The target is a cupin 2 conserved barrel domain-containing protein from Chloroflexota, possibly a single domain of it. Its site consists mostly of strands, where hydrophobic side chains lie among charged and polar ones.

Target sequence: MVIPSFDMSIIRVYTGADGISHMEEIFDSIAATDSKKVTDLRFLRSESGVEQRLNAPYMHYDITLSGQMDLSVADGTSLRVGPGGVCQVEDQVDHSFTVVGPEPRIFIIARLQQ

Starting minibinder, 83 residues: MSEERKKLIKEIKVFSKDGKKYVLDKQKGEDGDKINEETLTLKEFIRNLKVLIKFVERTDIKALLELLEDFKKLLEELEKEEQ

Folding the sequences together gives this model.
């Protein structure tokens, strides 16, 4: 089941005060990032069934263009993200995704200037 | 042409004529899992660039909105090349 990716919300992925990763839905992220610029943009492809474990040293947007993933964080929650889904991933946050369904996940990583 | 625009164009021009070559980010490696290093074909890239443009037109994310015109110009250039 695909969690809605069309309601203009963003999933923020962050490390909580408890020291583990969490996710939360946010709607006003534009104001929080209006001073930051994209420094690098990558189009990426991960095949169906691939699991990627991630901890990037920079804040970024992860935008799904095609395919679907199950996004997982350390607090045990998971979210299915499909085309149009946006994740705002804070720097140095442990998270992972698994590509689900028969199609590859094609997505964008937009690195933000600190 | 801005340095940011030149950089973006560099990252996508690795497409071969048969559309099979695009070097993906190697930091996605995992033990036992294969990193997908296969390229997007030109047709796949154009399709996904259109999806990106549609998304950016609807969003309030300023960092992406600042690139919207560059994305549209790139799409025009790539569609000419596909013809």
């Amino acid at each position: 089941m695909v969690i809605p990716s069309f309601d203009m919300s963003i999933i923020r992925v962050y490390t909580g005060a408890d020291g583990i990763s969490h996710m939360e839905e946010i709607f006003d992220s534009i104001a929080a990032t209006d001073s930051k610029k994209v420094t690098d943009l990558r189009f990426l492809r991960s095949e169906s069934g691939v699991e990627q474990r991630l901890n990037a040293p920079y804040m970024h947007y992860d935008i799904t263009l095609s395919g679907q993933m199950d996004l997982s964080v350390a607090d045990g929650t998971s979210l299915r993200v499909g085309p149009g889904g946006v994740c705002q991933v804070e720097d140095q946050v442990d998270h992972s995704f698994t590509v689900v369904g028969p199609e590859p996940r094609i997505f964008i990583i937009a690195r933000l200037q600190q | 042409m801005s340095e940011e625009r030149k950089k973006l164009i560099k990252e996508i021009k690795v497409f071969s004529k048969d559309g099979k070559k695009y070097v993906l980010d190697k930091q996605k490696g995992e033990d036992g899992d294969k990193i997908n290093e296969e390229t997007l074909t030109l047709k796949e890239f154009i399709r996904n660039l259109k999806v990106l443009i549609k998304f950016v037109e609807r969003t309030d994310i300023k960092a992406l909105l600042e690139l919207l015109e560059d994305f549209k110009k790139l799409l025009e250039e790539l569609e000419k090349e596909e013809q």

None of these binders has been made or tested, so all structures and binding effects are predictions. Each trial edits the incumbent, the best design so far, and edits carry forward only when their variant replaces it.

## Trial 1

Q: Is the binder predicted to bind the target better with Asp25 to Ile?

A: Yes, far better, and this variant becomes the incumbent. In the binder's second strand, Asp25 only grazes target Leu44, whereas Ile rests against target Phe43. A hydrophobic side chain probably suits that ring better than a carboxylate. The pose also shifts, and hydrogen bonds form from binder Gln27 to the target Phe43 backbone and from binder Asn48 to target Ser66.

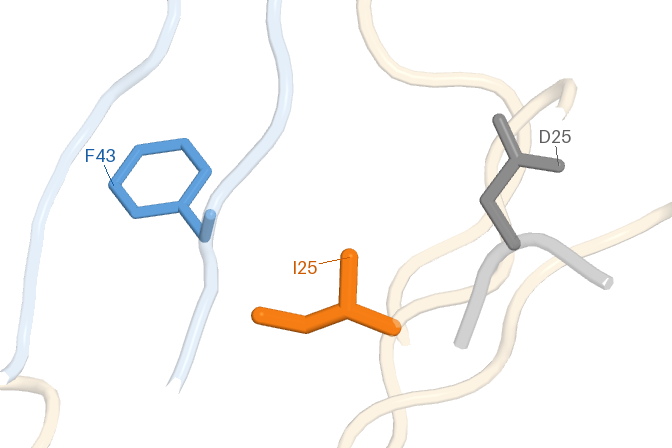
Asp25 to Ile near target Phe43, with the old binder laid onto the new pose, the old side chain gray, the new one orange and the target blue. Dashes in these pictures mark polar contacts in a single prediction; the description keeps to bonds found in a majority of the models.

## Trial 2

Q: Is predicted binding lost with Gln27 to Tyr?

A: Yes, it declines sharply. Like Gln, Tyr at this second-strand position touches target Arg42 and hydrogen-bonds to the Phe43 backbone, and it adds contact with target Phe43 and Leu44. Elsewhere, binder Leu52 leaves target Leu65, and binder Thr59 and Asp60 lose hydrogen bonds to target Asp28. In this design, accommodating the ring may disturb distant contacts.

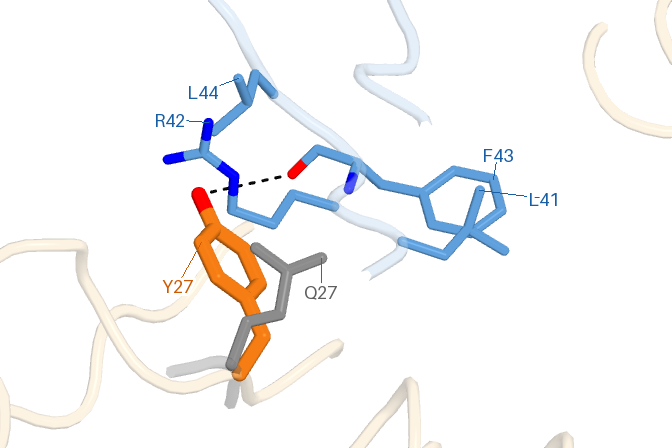
Gln27 to Tyr, with target Leu41, Arg42, Phe43 and Leu44.

## Trial 3

Q: Does the variant with Gln27 to Tyr and Asn48 to His show enhanced computed affinity over the incumbent?

A: No, it is greatly diminished. Tyr27 touches target Arg42 and Leu44 but lacks the hydrogen bond to the Phe43 backbone. In the second helix, His48 keeps Asn's contacts with target Leu65 and Ile106 but loses the bond to Ser66. Tyr27 alone is already costly, so the effect of His48 is unclear.

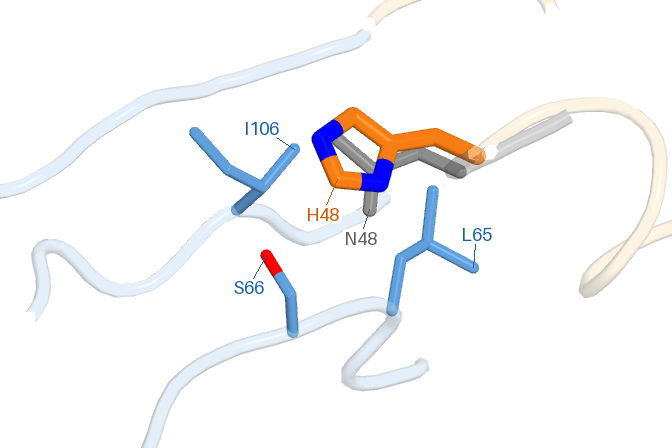
Asn48 to His, with target Leu65, Ser66 and Ile106.

## Trial 4

Q: Is the binder expected to bind better with Arg5 to Leu?

A: Yes, better, and the edit is kept. Arg5, in the first helix, has no steady target contact, while Leu brushes target Leu41. A nonpolar neighbor may suit that leucine, but so light a touch hardly explains the gain.

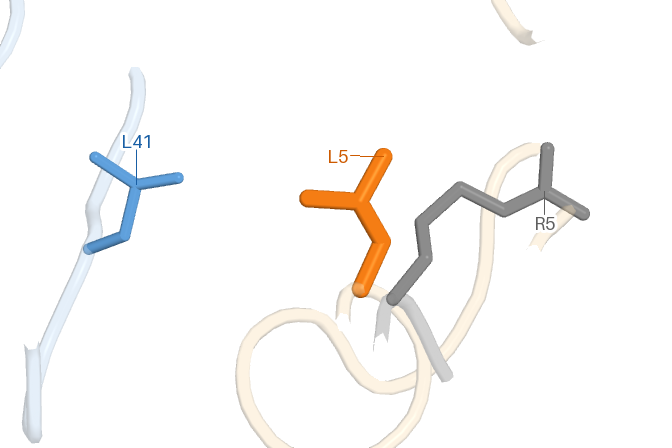
Arg5 to Leu, with target Leu41.

## Trial 5

Q: Is modelled binding lost with Ile9 to Val and Gln27 to Lys?

A: Yes, it falls steeply. Binder loop residue 9 trades target Phe43 for Leu41. Lys27 forms a salt bridge with target Asp40, but gives up the Phe43 backbone bond and brings positive charge close to target Arg42. Repulsion and a looser hold on Phe43 are plausible causes, though the edits cannot be separated.

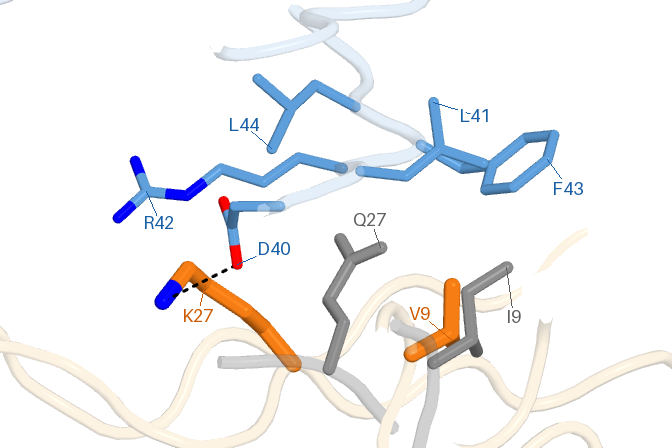
Gln27 to Lys and Ile9 to Val, with target Asp40 through Leu44.

## Trial 6

Q: Does the Phe71 to Tyr variant show enhanced predicted affinity?

A: No, it is diminished. Either ring, projecting from the third helix, lies against target Leu41. The contacts do not explain the decline, although the added hydroxyl may be unwelcome in nonpolar surroundings.

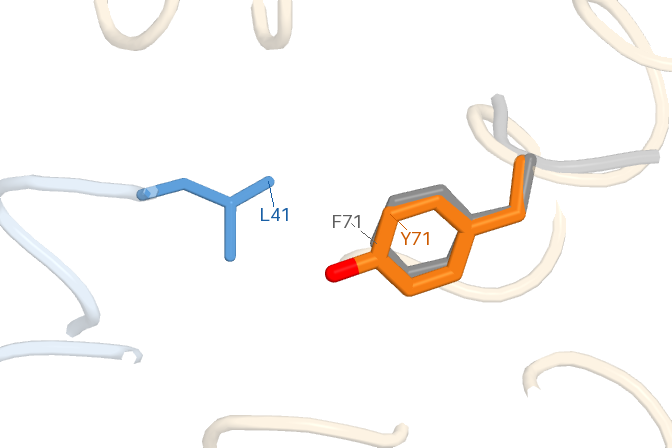
Phe71 to Tyr, with target Leu41.

## Trial 7

Q: Is the binder predicted to bind better with Leu40 to Phe?

A: Yes, better, making a new incumbent. In the third strand, Leu40 meets target Ile106, while Phe reaches target Phe43 as well. The larger ring seems to cover this hydrophobic patch more fully. Binder Lys28 also gains a salt bridge with target Asp40.

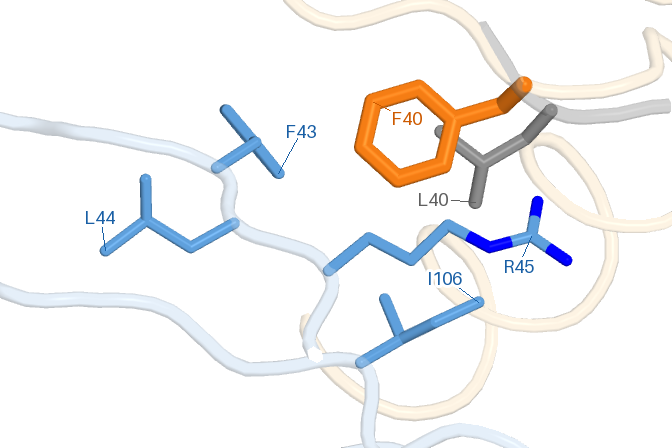
Leu40 to Phe, with target Phe43, Leu44, Arg45 and Ile106.

## Trial 8

Q: Is computed binding lost with Gln27 to Arg and Ile61 to His?

A: Yes, by a wide margin. Like Lys, Arg27 pairs with target Asp40, sits near the like-charged Arg42 and loses the Phe43 backbone bond. In a binder loop, His61 keeps Ile's contact with target Tyr61, hydrogen-bonds to it and reaches target Ile10 and Ser29. The resemblance to trial 5 casts suspicion on Arg27 without isolating it.

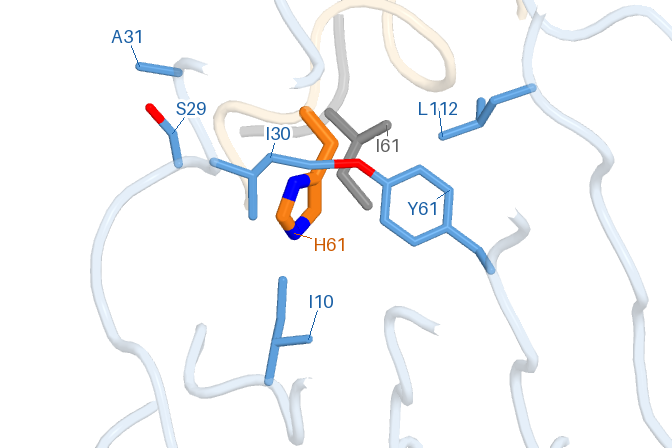
Ile61 to His, with target Ile10, Ser29 and Tyr61.

## Trial 9

Q: Does the Lys62 to Tyr variant show enhanced modelled affinity?

A: No, it is comparable, and the incumbent stays. Both side chains, on the third helix, merely skim target Ala31, Ala32 and Asp34, with Tyr also brushing Thr33. The position is probably too peripheral to matter much.

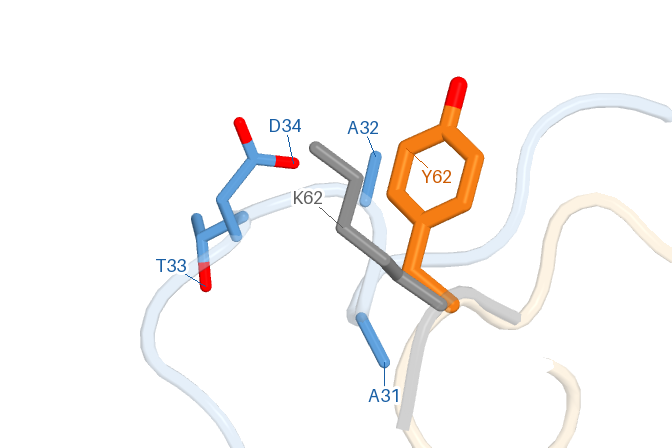
Lys62 to Tyr, with target Ala31 through Asp34.

## Trial 10

Q: Is the binder expected to bind better with Ile9 to Thr and Glu30 to Asp?

A: No, about the same, so neither loop edit is kept. Residue 9 exchanges target Phe43 for Leu41. Glu30 hardly reaches target Arg42 and Tyr58, whereas Asp forms a salt bridge with Arg42. The effects may cancel, or both may be small.

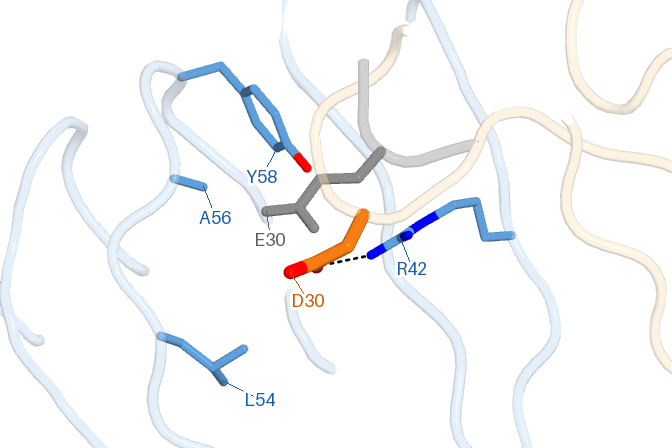
Glu30 to Asp, with target Arg42, Leu54 and Tyr58.

## Trial 11

Q: Is predicted binding lost with Leu8 to Val and Phe55 to Thr?

A: No, it is gained, and both edits carry forward. In the first helix, Val8 retains Leu's contacts with target Val38, Thr39 and Leu41, adds Asp40, and forms a backbone-to-backbone hydrogen bond with Leu41. In the second helix, Thr55 stays against target Ile63 and swaps Val86 for Gly84. Binder Thr39 also bonds through its backbone to target Arg45. Smaller side chains may let the binder settle closer, but neither edit can be credited alone.

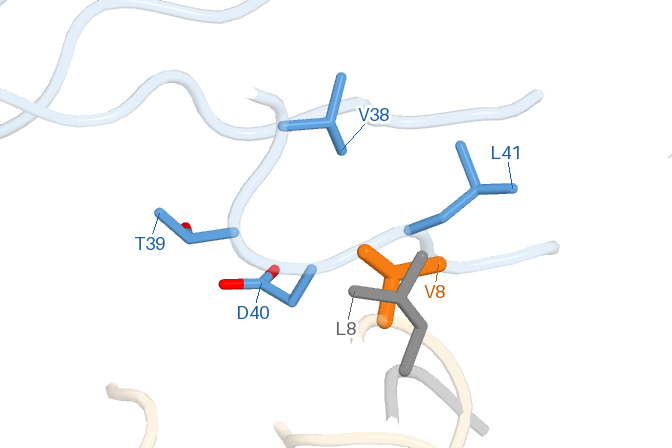
Leu8 to Val, with target Val38 through Leu41.

## Trial 12

Q: Does the Ala63 to Leu variant show enhanced computed affinity?

A: No, it is comparable, and Ala stays. This third-helix position goes from glancing contact to resting against target Thr33, Lys36 and Leu112. However, binder Glu66 loses its salt bridge with target Lys37 and binder Leu67 leaves target Val38, which may offset the added packing.

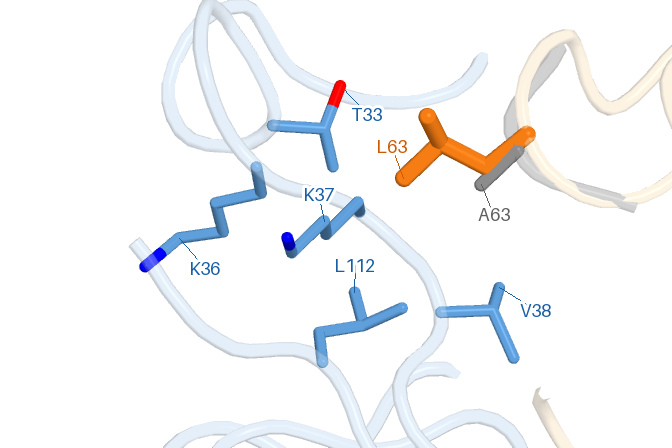
Ala63 to Leu, with target Thr33, Lys36, Lys37, Val38 and Leu112.

## Trial 13

Q: Is the binder predicted to bind better with Phe40 to Leu?

A: No, worse. Phe spans target Phe43, Arg45 and Ile106, while Leu reaches only Ile106. Binder Val8 also loses its backbone bond with target Leu41. As in trial 7, the ring's broader coverage appears to help.

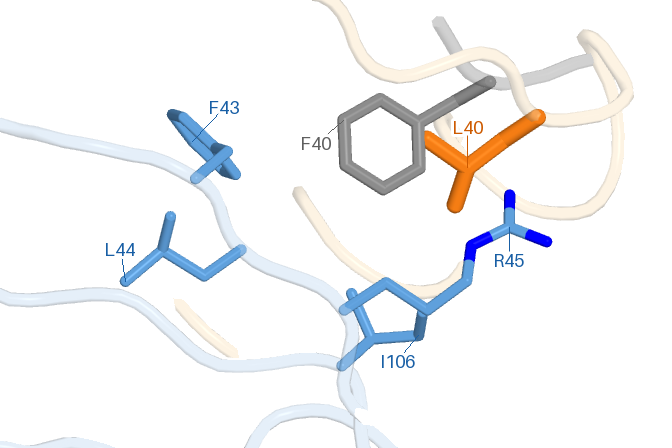
Phe40 to Leu, with target Phe43, Leu44, Arg45 and Ile106.

## Trial 14

Q: Is modelled binding lost with Ile9 to Leu and Gln27 to Tyr?

A: No, it is preserved, though the incumbent stands. Leu9 keeps target Leu41 but leaves Phe43. Tyr27 retains the contact with target Arg42 and the Phe43 backbone bond, and adds Leu44. The distant losses of trial 2 do not recur, so Leu9 or the edits kept since then may help accommodate the ring.

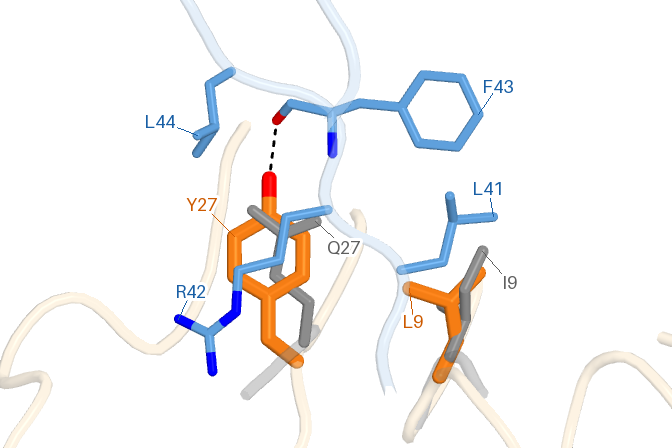
Gln27 to Tyr and Ile9 to Leu, with target Leu41 through Leu44.

## Trial 15

Q: Does the Glu66 to Gln variant show enhanced predicted affinity?

A: No, it is comparable, and Glu stays. Neutral Gln gives up the third helix's salt bridge with target Lys37 and only grazes Lys36 and Lys37. The bridge may be worth little, or new hydrogen bonds from binder Arg58 to the backbones of target Asp7 and Gly84 may compensate.

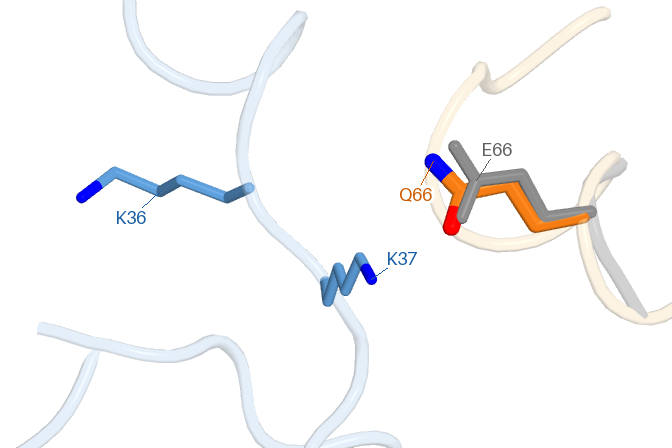
Glu66 to Gln, with target Lys36 and Lys37.

## Trial 16

Q: Is computed binding lost with Asn48 to Glu?

A: No, it is preserved, and the incumbent is unchanged. Glu keeps Asn's contacts with target Leu65 and Ile106 and also touches Ser66. Its methylene groups probably provide similar packing despite the added charge.

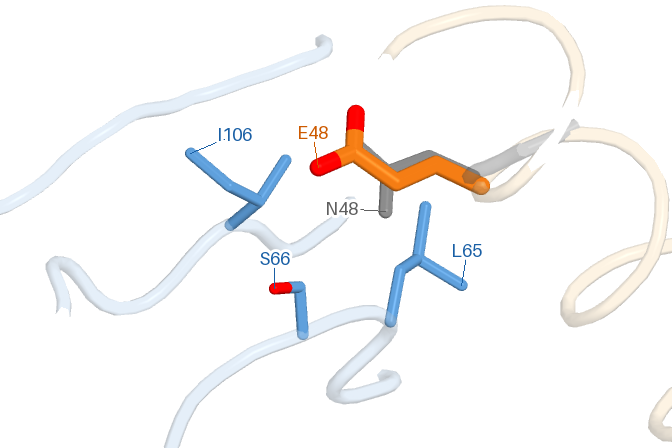
Asn48 to Glu, with target Leu65, Ser66 and Ile106.

## The best design overall

The best design carries Arg5 to Leu, Leu8 to Val, Asp25 to Ile, Leu40 to Phe and Phe55 to Thr. It is predicted to bind far better than the start, and its interface is modelled with confidence.

Final sequence: MSEELKKVIKEIKVFSKDGKKYVLIKQKGEDGDKINEETFTLKEFIRNLKVLIKTVERTDIKALLELLEDFKKLLEELEKEEQ

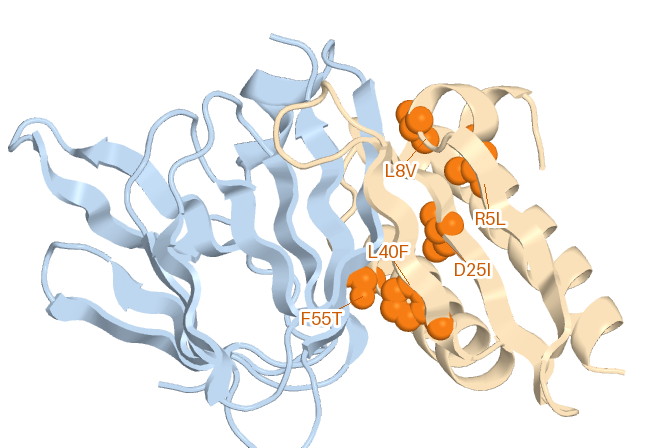
The whole final complex, with the target pale blue, the binder pale orange and side chains that differ from the start as orange spheres.

## What this target wants

The predictions favor hydrophobic cover for the target's strands. Target Phe43 is met by binder Ile9, Ile25, Phe40, Phe45 and Leu52, with Ile strongly preferred to Asp at position 25 and Phe preferred to Leu at 40. Target Leu41 is met by binder Val8, Ile9 and Phe71, and Leu is preferred to Arg at nearby binder position 5. The smaller Val8 and Thr55 are favored as a pair.

They also favor designs that hydrogen-bond to the target backbone, at Leu41 through binder Val8 and at Phe43 through a neutral binder Gln27. Binder positions 48, 62, 63 and 66 tolerate the single edits tried, without predicted gain.

The predictions argue against Tyr at binder position 71 and, although tried only alongside other edits, against Lys or Arg at binder position 27 beside target Arg42. Tyr27 is a risk that depends on the rest of the design, and an added local contact or salt bridge does not by itself promise better predicted binding.